# Fitting a minibinder to a patch of rings and charges

A surface that mixes aromatic rings with charged side chains poses a double problem. A binder has to cover the greasy parts while leaving each polar group either a partner or access to water. Such a site lies on a YpoC-like domain-containing protein from Salirhabdus, the target of this 75-residue minibinder.

Target sequence: MFKEVKAYIDDWKSHESELAECFRNKQLQYSEKEMIRQIKQFKTALYFCNEINPKENLKPSDVSEMEYRPVNILERLSFMEERPNHYHSFIQLRECFHELEKIYARAKVMKQRKGI

Starting binder: VREAIRAMLRKGPSASIEELFDFGDYLFEEGEDEELVDAIFKLVIKRQDKTISDREKLYLWDRIRELLEEIARRN

Predicted starting complex, target first:
Amino acid sequence: MFKEVKAYIDDWKSHESELAECFRNKQLQYSEKEMIRQIKQFKTALYFCNEINPKENLKPSDVSEMEYRPVNILERLSFMEERPNHYHSFIQLRECFHELEKIYARAKVMKQRKGI
Amino acid sequence: VREAIRAMLRKGPSASIEELFDFGDYLFEEGEDEELVDAIFKLVIKRQDKTISDREKLYLWDRIRELLEEIARRN
Repeated sequence: MFKEVKAYIDDWKSHESELAECFRNKQLQYSEKEMIRQIKQFKTALYFCNEINPKENLKPSDVSEMEYRPVNILERLSFMEERPNHYHSFIQLRECFHELEKIYARAKVMKQRKGI
Repeated sequence: VREAIRAMLRKGPSASIEELFDFGDYLFEEGEDEELVDAIFKLVIKRQDKTISDREKLYLWDRIRELLEEIARRN
């Protein structure tokens, strides 16, 4: 589970520029579809980063179990899921993936120290 | 657009989260520079983060100020 987080981050990075361009060109149908897909991938990656089996809906009790998470992640995800075709949601998701990448790097170092 | 830019520059770092959000949304709909819109929304997000230092929040605002001043100079 933990190693798979990198693949999700890499997939986001590979689609980020195209998605941004679609927002700027007002291609709302593609933007919404891709945002929904990427939000789901982010949630899966968040579970994997914490070695938790993914659940369909992220709940406050799930977040309380996560050692590694972005700040206010439940509120931020709620905003994006309600407005997936809004440009602010794209910027929010980009920041969420940036934070997850840093979190993953720290968690990876901690596991390497422990598992010498 | 020019009047909105001047109004935001006058508000400076004391602009509220709501004012910044509305400004970013307005600029996005007007088709303004992506770097400016992205920076504004990044600041909105980071101002809600209690773990981010005031120094970093000011740095993000200074980037927005530079972009606004650059656009104002061109017009």

All structures and binding outcomes here are computed predictions, not laboratory measurements.

The binder meets the target mainly through helices 2 and 3. Its F21, F28, F41 and I45 lie against a patch that includes target F23, F79, Y87, H88 and I91, while its E29, E34 and D38 form salt bridges with target K26, R24 and R94, respectively. Each design is made from the baseline, the best binder so far, and compared with it. Substitutions always refer to the binder.

## The acidic side chains of helices 2 and 3

F21Y+E34D+D38Y is predicted to bind much worse. In the baseline, F21 rests against target F79, H86 and H88, and the two acids pair with target arginines. Shortening one acid and replacing the other could cost those pairings, but the design has no reliable pose to inspect.

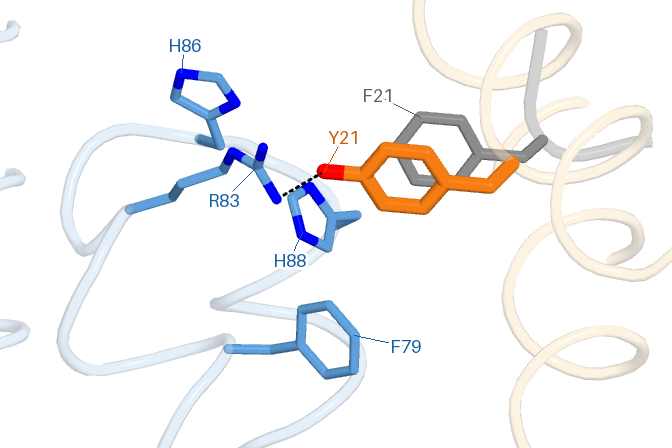
F21Y, with the old side chain in gray, the new one in orange, and target F79, R83, H86 and H88 in blue. Each close-up shows one of several predicted models, with close polar atoms joined by dashes; only those that persist from model to model count as bonds in the text.

With D25H+E29R+E34D, predicted binding is also far weaker. The original acids engage target H86, K26 and R24, so a more positive binder face may suit this region poorly. Again the placement is uncertain, and although both designs contain E34D, neither isolates it.

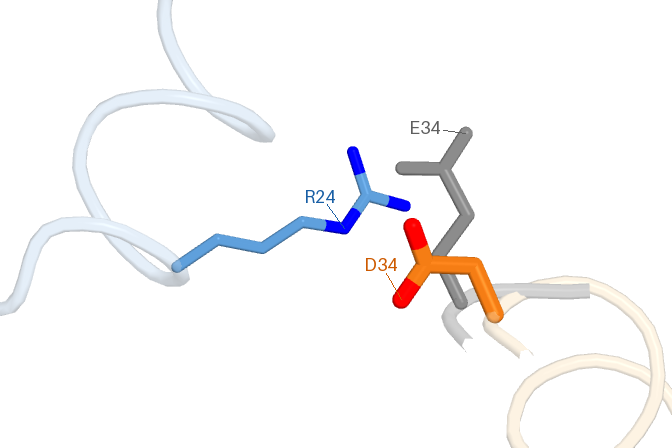
E34D beside target R24.

## The loop after helix 3 and the hydrophobic center

D49N+A72L is predicted to boost binding. The loop's D49 touches target V71, whereas the neutral N49 lies against target R76. Binder position 72, on helix 4, has no lasting target contact either way. Some contacts elsewhere disappear, so the gain has no obvious explanation. Both substitutions enter the baseline.

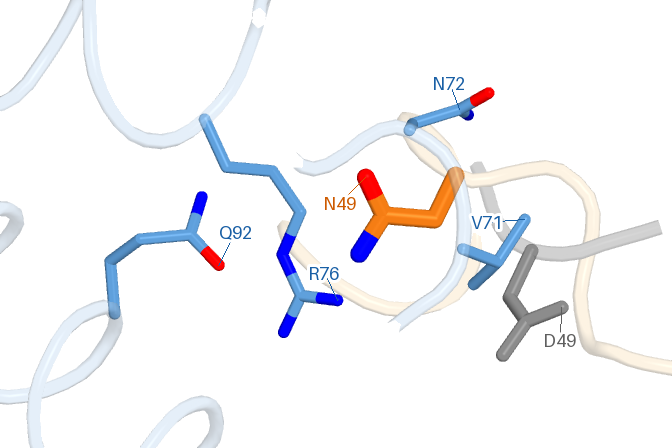
D49N with target V71, N72, R76 and Q92.

F21I alone makes the modelled interaction weaker. Isoleucine still reaches target F79 and H88, but a branched chain probably matches those rings less well than a flat phenyl group does. Among other shifts, binder D38 loses its salt bridge to target R94.

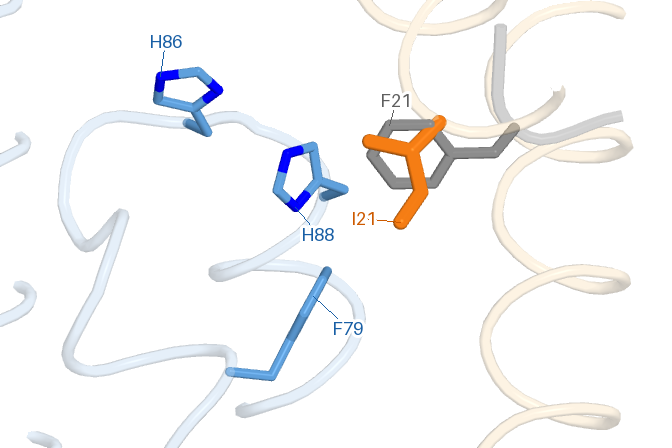
F21I with target F79, H86 and H88.

F21I+E29G+I45S is predicted to diminish binding sharply. I21 only grazes target H88, and G29 cannot keep the salt bridge to target K26. Where I45 nestles among target H88, I91, Q92 and E95, the small, polar serine hardly reaches the surface. Together these losses probably leave the interface underfilled.

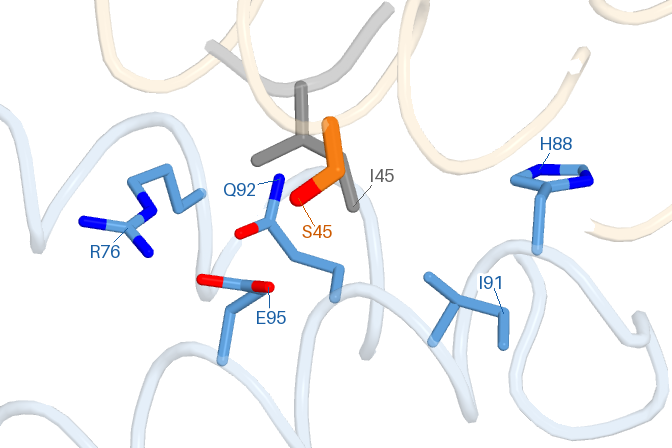
I45S with target R76, H88, I91, Q92 and E95.

For F21Y+F28Y+K42E, predicted binding is weaker. The tyrosines add hydrogen bonds, including Y21 to target H86 and Y28 to the backbone of target F23. E42 pairs with target R94 but also sits near the like charge of target E95. New polar contacts may not repay that repulsion and the cost of shedding water.

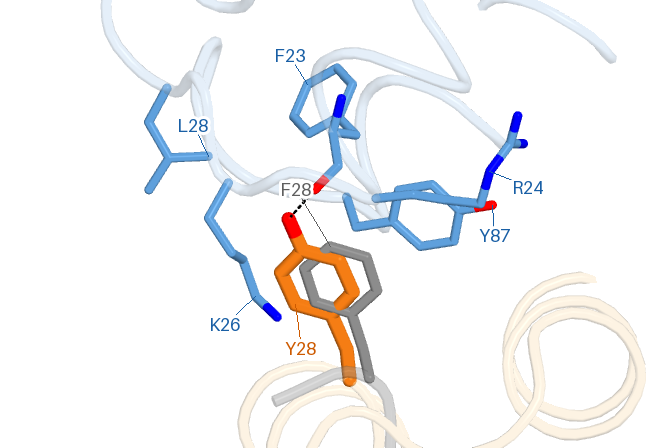
F28Y with target F23, R24, K26, L28 and Y87.

The modelled interaction gets far weaker with E29L+F41Y+K42Y. This removes the acid facing target K26 and adds a hydroxyl to the ring that sits against target Y87, H88 and I91. Crowding by the neighboring tyrosines is possible, but no dependable pose emerges to confirm it.

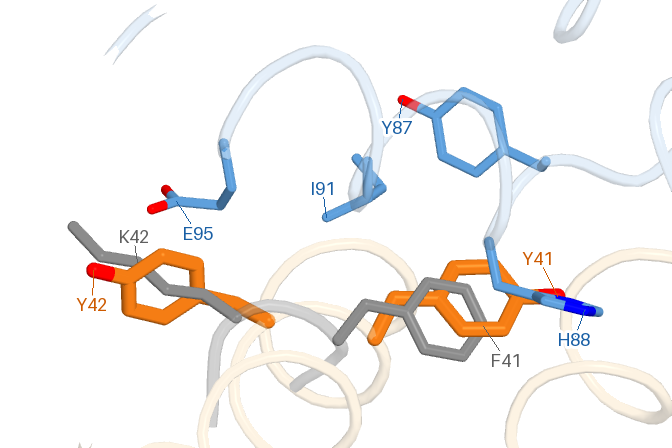
F41Y+K42Y with target Y87, H88, I91 and E95.

Back in the loop, N49S+T51Y is predicted to bind worse. Serine gives up the asparagine's contact with target R76 and only brushes target V71 and N72. Tyrosine touches target V71 as threonine already does, so its bulk may offer little in return.

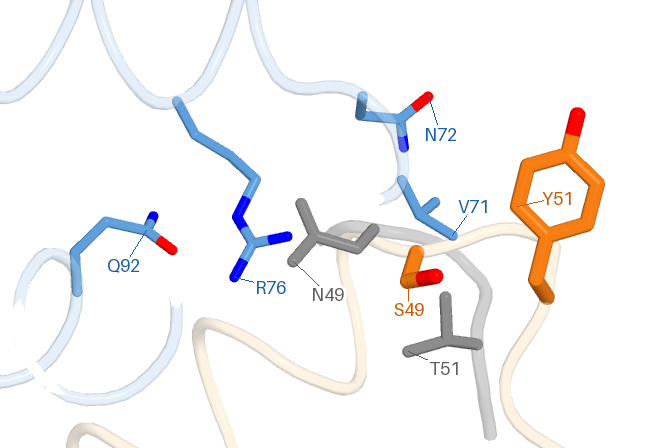
N49S+T51Y with target V71, N72, R76 and Q92.

## The rings of helix 2 and their surroundings

F21Y+E29D+I71V is predicted to diminish binding. Y21 keeps target F79 and H88 as neighbors, while the shorter D29 loses the salt bridge to target K26. Binder position 71 has no steady partner on the target. Either the added hydroxyl or the shortened acid could be responsible.

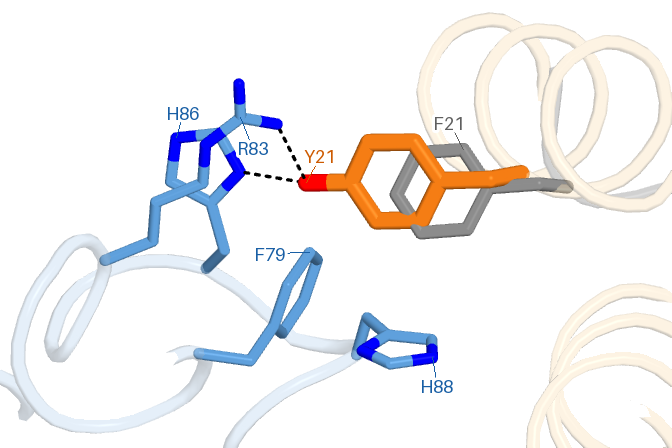
F21Y with target F79, R83, H86 and H88.

Predicted binding is stronger with F28Y+K46R+I71V. Y28 retains contact with target F23 and Y87, adds a hydrogen bond to the F23 backbone and reaches target K26. R46 merely skims target E95, and binder V71 makes no persistent contact. The tyrosine is a plausible contributor, though it is not tested alone. All three substitutions carry forward.

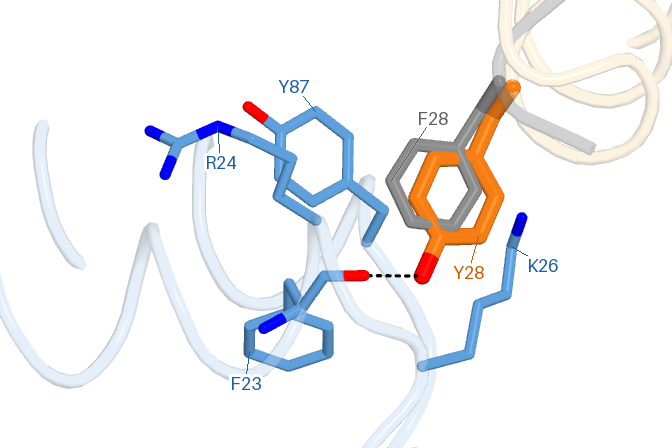
F28Y with target F23, R24, K26 and Y87.

A39K is predicted to bind better and joins the baseline. Neither side chain holds a contact with the target, so the effect may be indirect. Binder E18 and D22 gain salt bridges to target R83, and D25 bonds to the backbone of target H88, while Y28 loses its hydrogen bond to target F23.

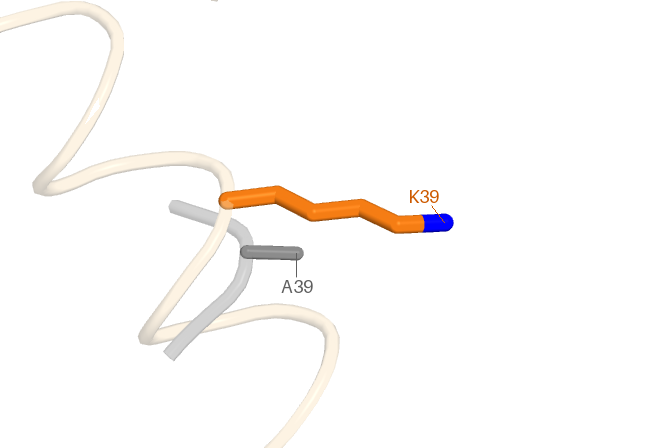
A39K, with no target residue close enough to draw.

D22Y+E29W+F41T makes the modelled interaction much weaker. Y22 trades the salt bridge with target R83 for a hydrogen bond and packing, and W29 leans on target F23 and K26. T41, however, loses contact with target Y87. Extra rings at the edge apparently cannot make up for the lost central ring and charge pair.

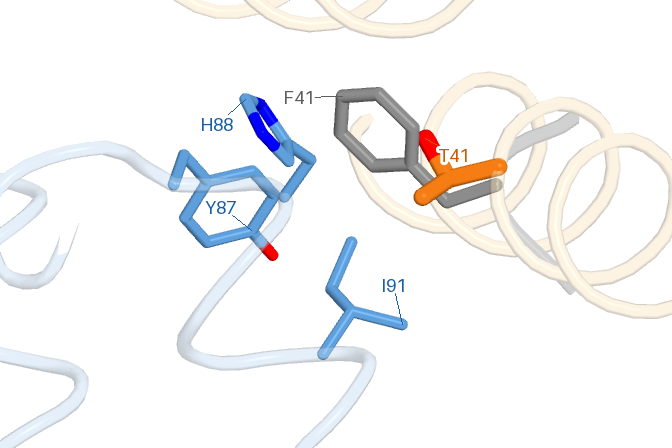
F41T with target Y87, H88 and I91.

F21Y on its own is predicted to bind far worse. The ring still meets target F79 and H88 and even gains a hydrogen bond to target Q92, while binder E18 loses its salt bridge to target R83. The only chemical difference is a hydroxyl, which may be costly to bury here or may nudge the helix out of position.

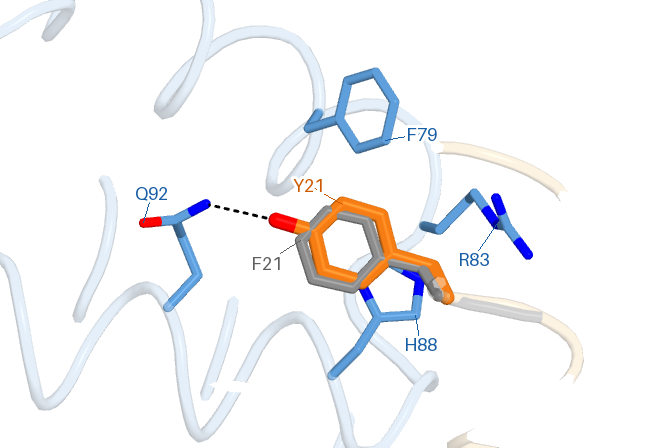
F21Y with target F79, R83, H88 and Q92.

With M8V+F21Y, predicted binding is weaker than the baseline's. Y21 again bonds to target Q92, and position 8 on helix 1 has no stable target contact before or after. The drop is smaller than for F21Y alone, so M8V may soften it, for reasons the contacts leave unclear.

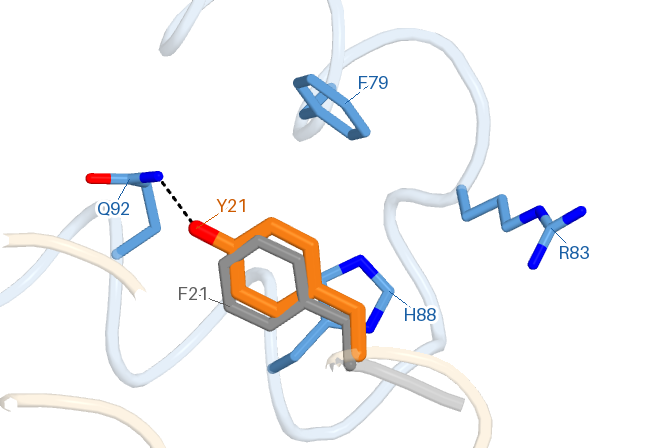
F21Y beside target F79, R83, H88 and Q92.

## Across the two-helix face

F21G+E34M+Q48F is predicted to diminish binding greatly. Glycine gives up nearly all the packing at position 21, and methionine touches target R24 without pairing with its charge. F48 lies along target E75, R76 and F79, but the hydrogen bonds from Q48 to target N72 and Q92 are gone. The new ring seems a poor exchange for these losses.

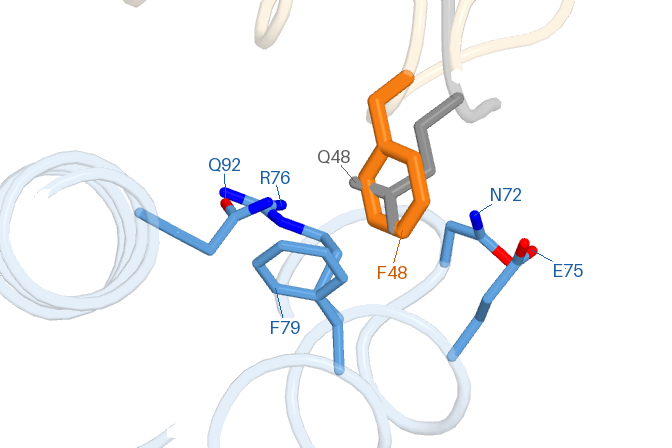
Q48F with target N72, E75, R76, F79 and Q92.

The modelled interaction gets stronger with Y28F+V37I+K57R, which becomes the baseline. The restored F28 gives up a hydrogen bond to the backbone of target R24 and contacts target F23 and R24 as well as Y87. I37 lightly brushes that same tyrosine, and R57 has no lasting target contact. Broader packing may help, but no single substitution can take the credit.

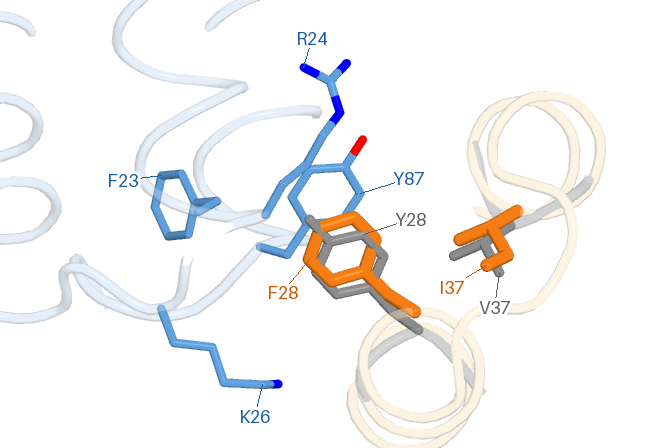
Y28F+V37I with target F23, R24, K26 and Y87.

E18A+E34K+F41Y is predicted to bind much worse. Position 18 has only glancing contacts before and after, and Y41 keeps the phenylalanine's neighbors. K34 loses the salt bridge to target R24 and brings a positive charge near target R94. The charge reversal is a likely cost, though the hydroxyl at 41 may be another.

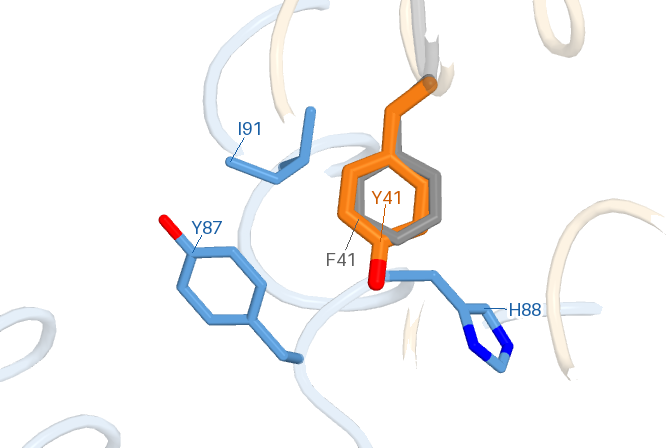
F41Y with target Y87, H88 and I91.

E18R leaves predicted binding about the same. Where glutamate hardly reaches target F79 and R83, arginine lies against both and forms a salt bridge with target E82. Repulsion from R83 may cancel those gains, and the baseline stays as it is.

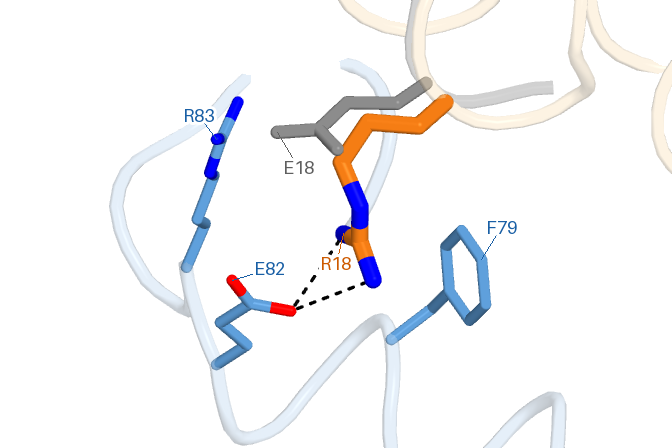
E18R with target F79, E82 and R83.

## The whole interface

The best design overall is V37I+A39K+K46R+D49N+K57R+I71V+A72L. It is predicted to bind far better than the starting binder, and its interface is modelled with confidence.

Final binder: VREAIRAMLRKGPSASIEELFDFGDYLFEEGEDEELIDKIFKLVIRRQNKTISDRERLYLWDRIRELLEEVLRRN

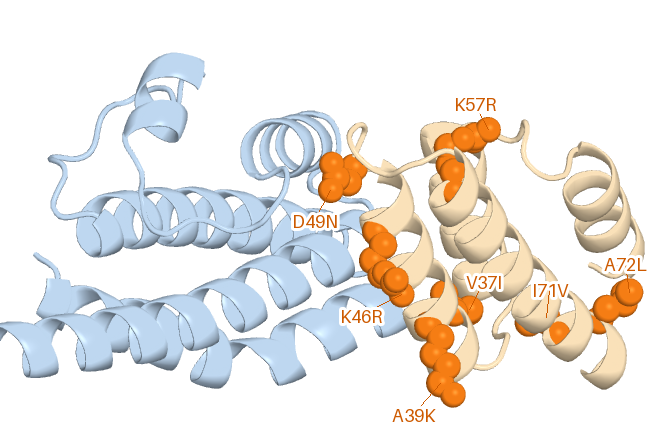
The final complex, with the target in pale blue, the binder in pale orange, and side chains that differ from the start as orange spheres.

The predictions favor keeping the binder's hydrophobic center intact. The clearest case is phenylalanine at 21, against target F79 and H88, where both isoleucine and tyrosine weaken predicted binding on their own. F41, against target Y87, H88 and I91, and the neighboring I45 also look worth keeping, although that evidence comes from combined substitutions. Position 28 presents a ring to target F23 and Y87, with both phenylalanine and tyrosine appearing in improved designs.

Around that center, the favored binder offers acids: D22 to target R83, D25 to target H86, E34 to target R24, and D38 to target Y87 and R94. Near the loop, its Q48 and N49 meet target N72, and K50 pairs with target E75. Positions without direct contacts can matter too, as A39K shows. The predictions argue against shrinking the central side chains, adding hydroxyls at 21 or 41, and shortening or reversing the acids that face the target's positive charges.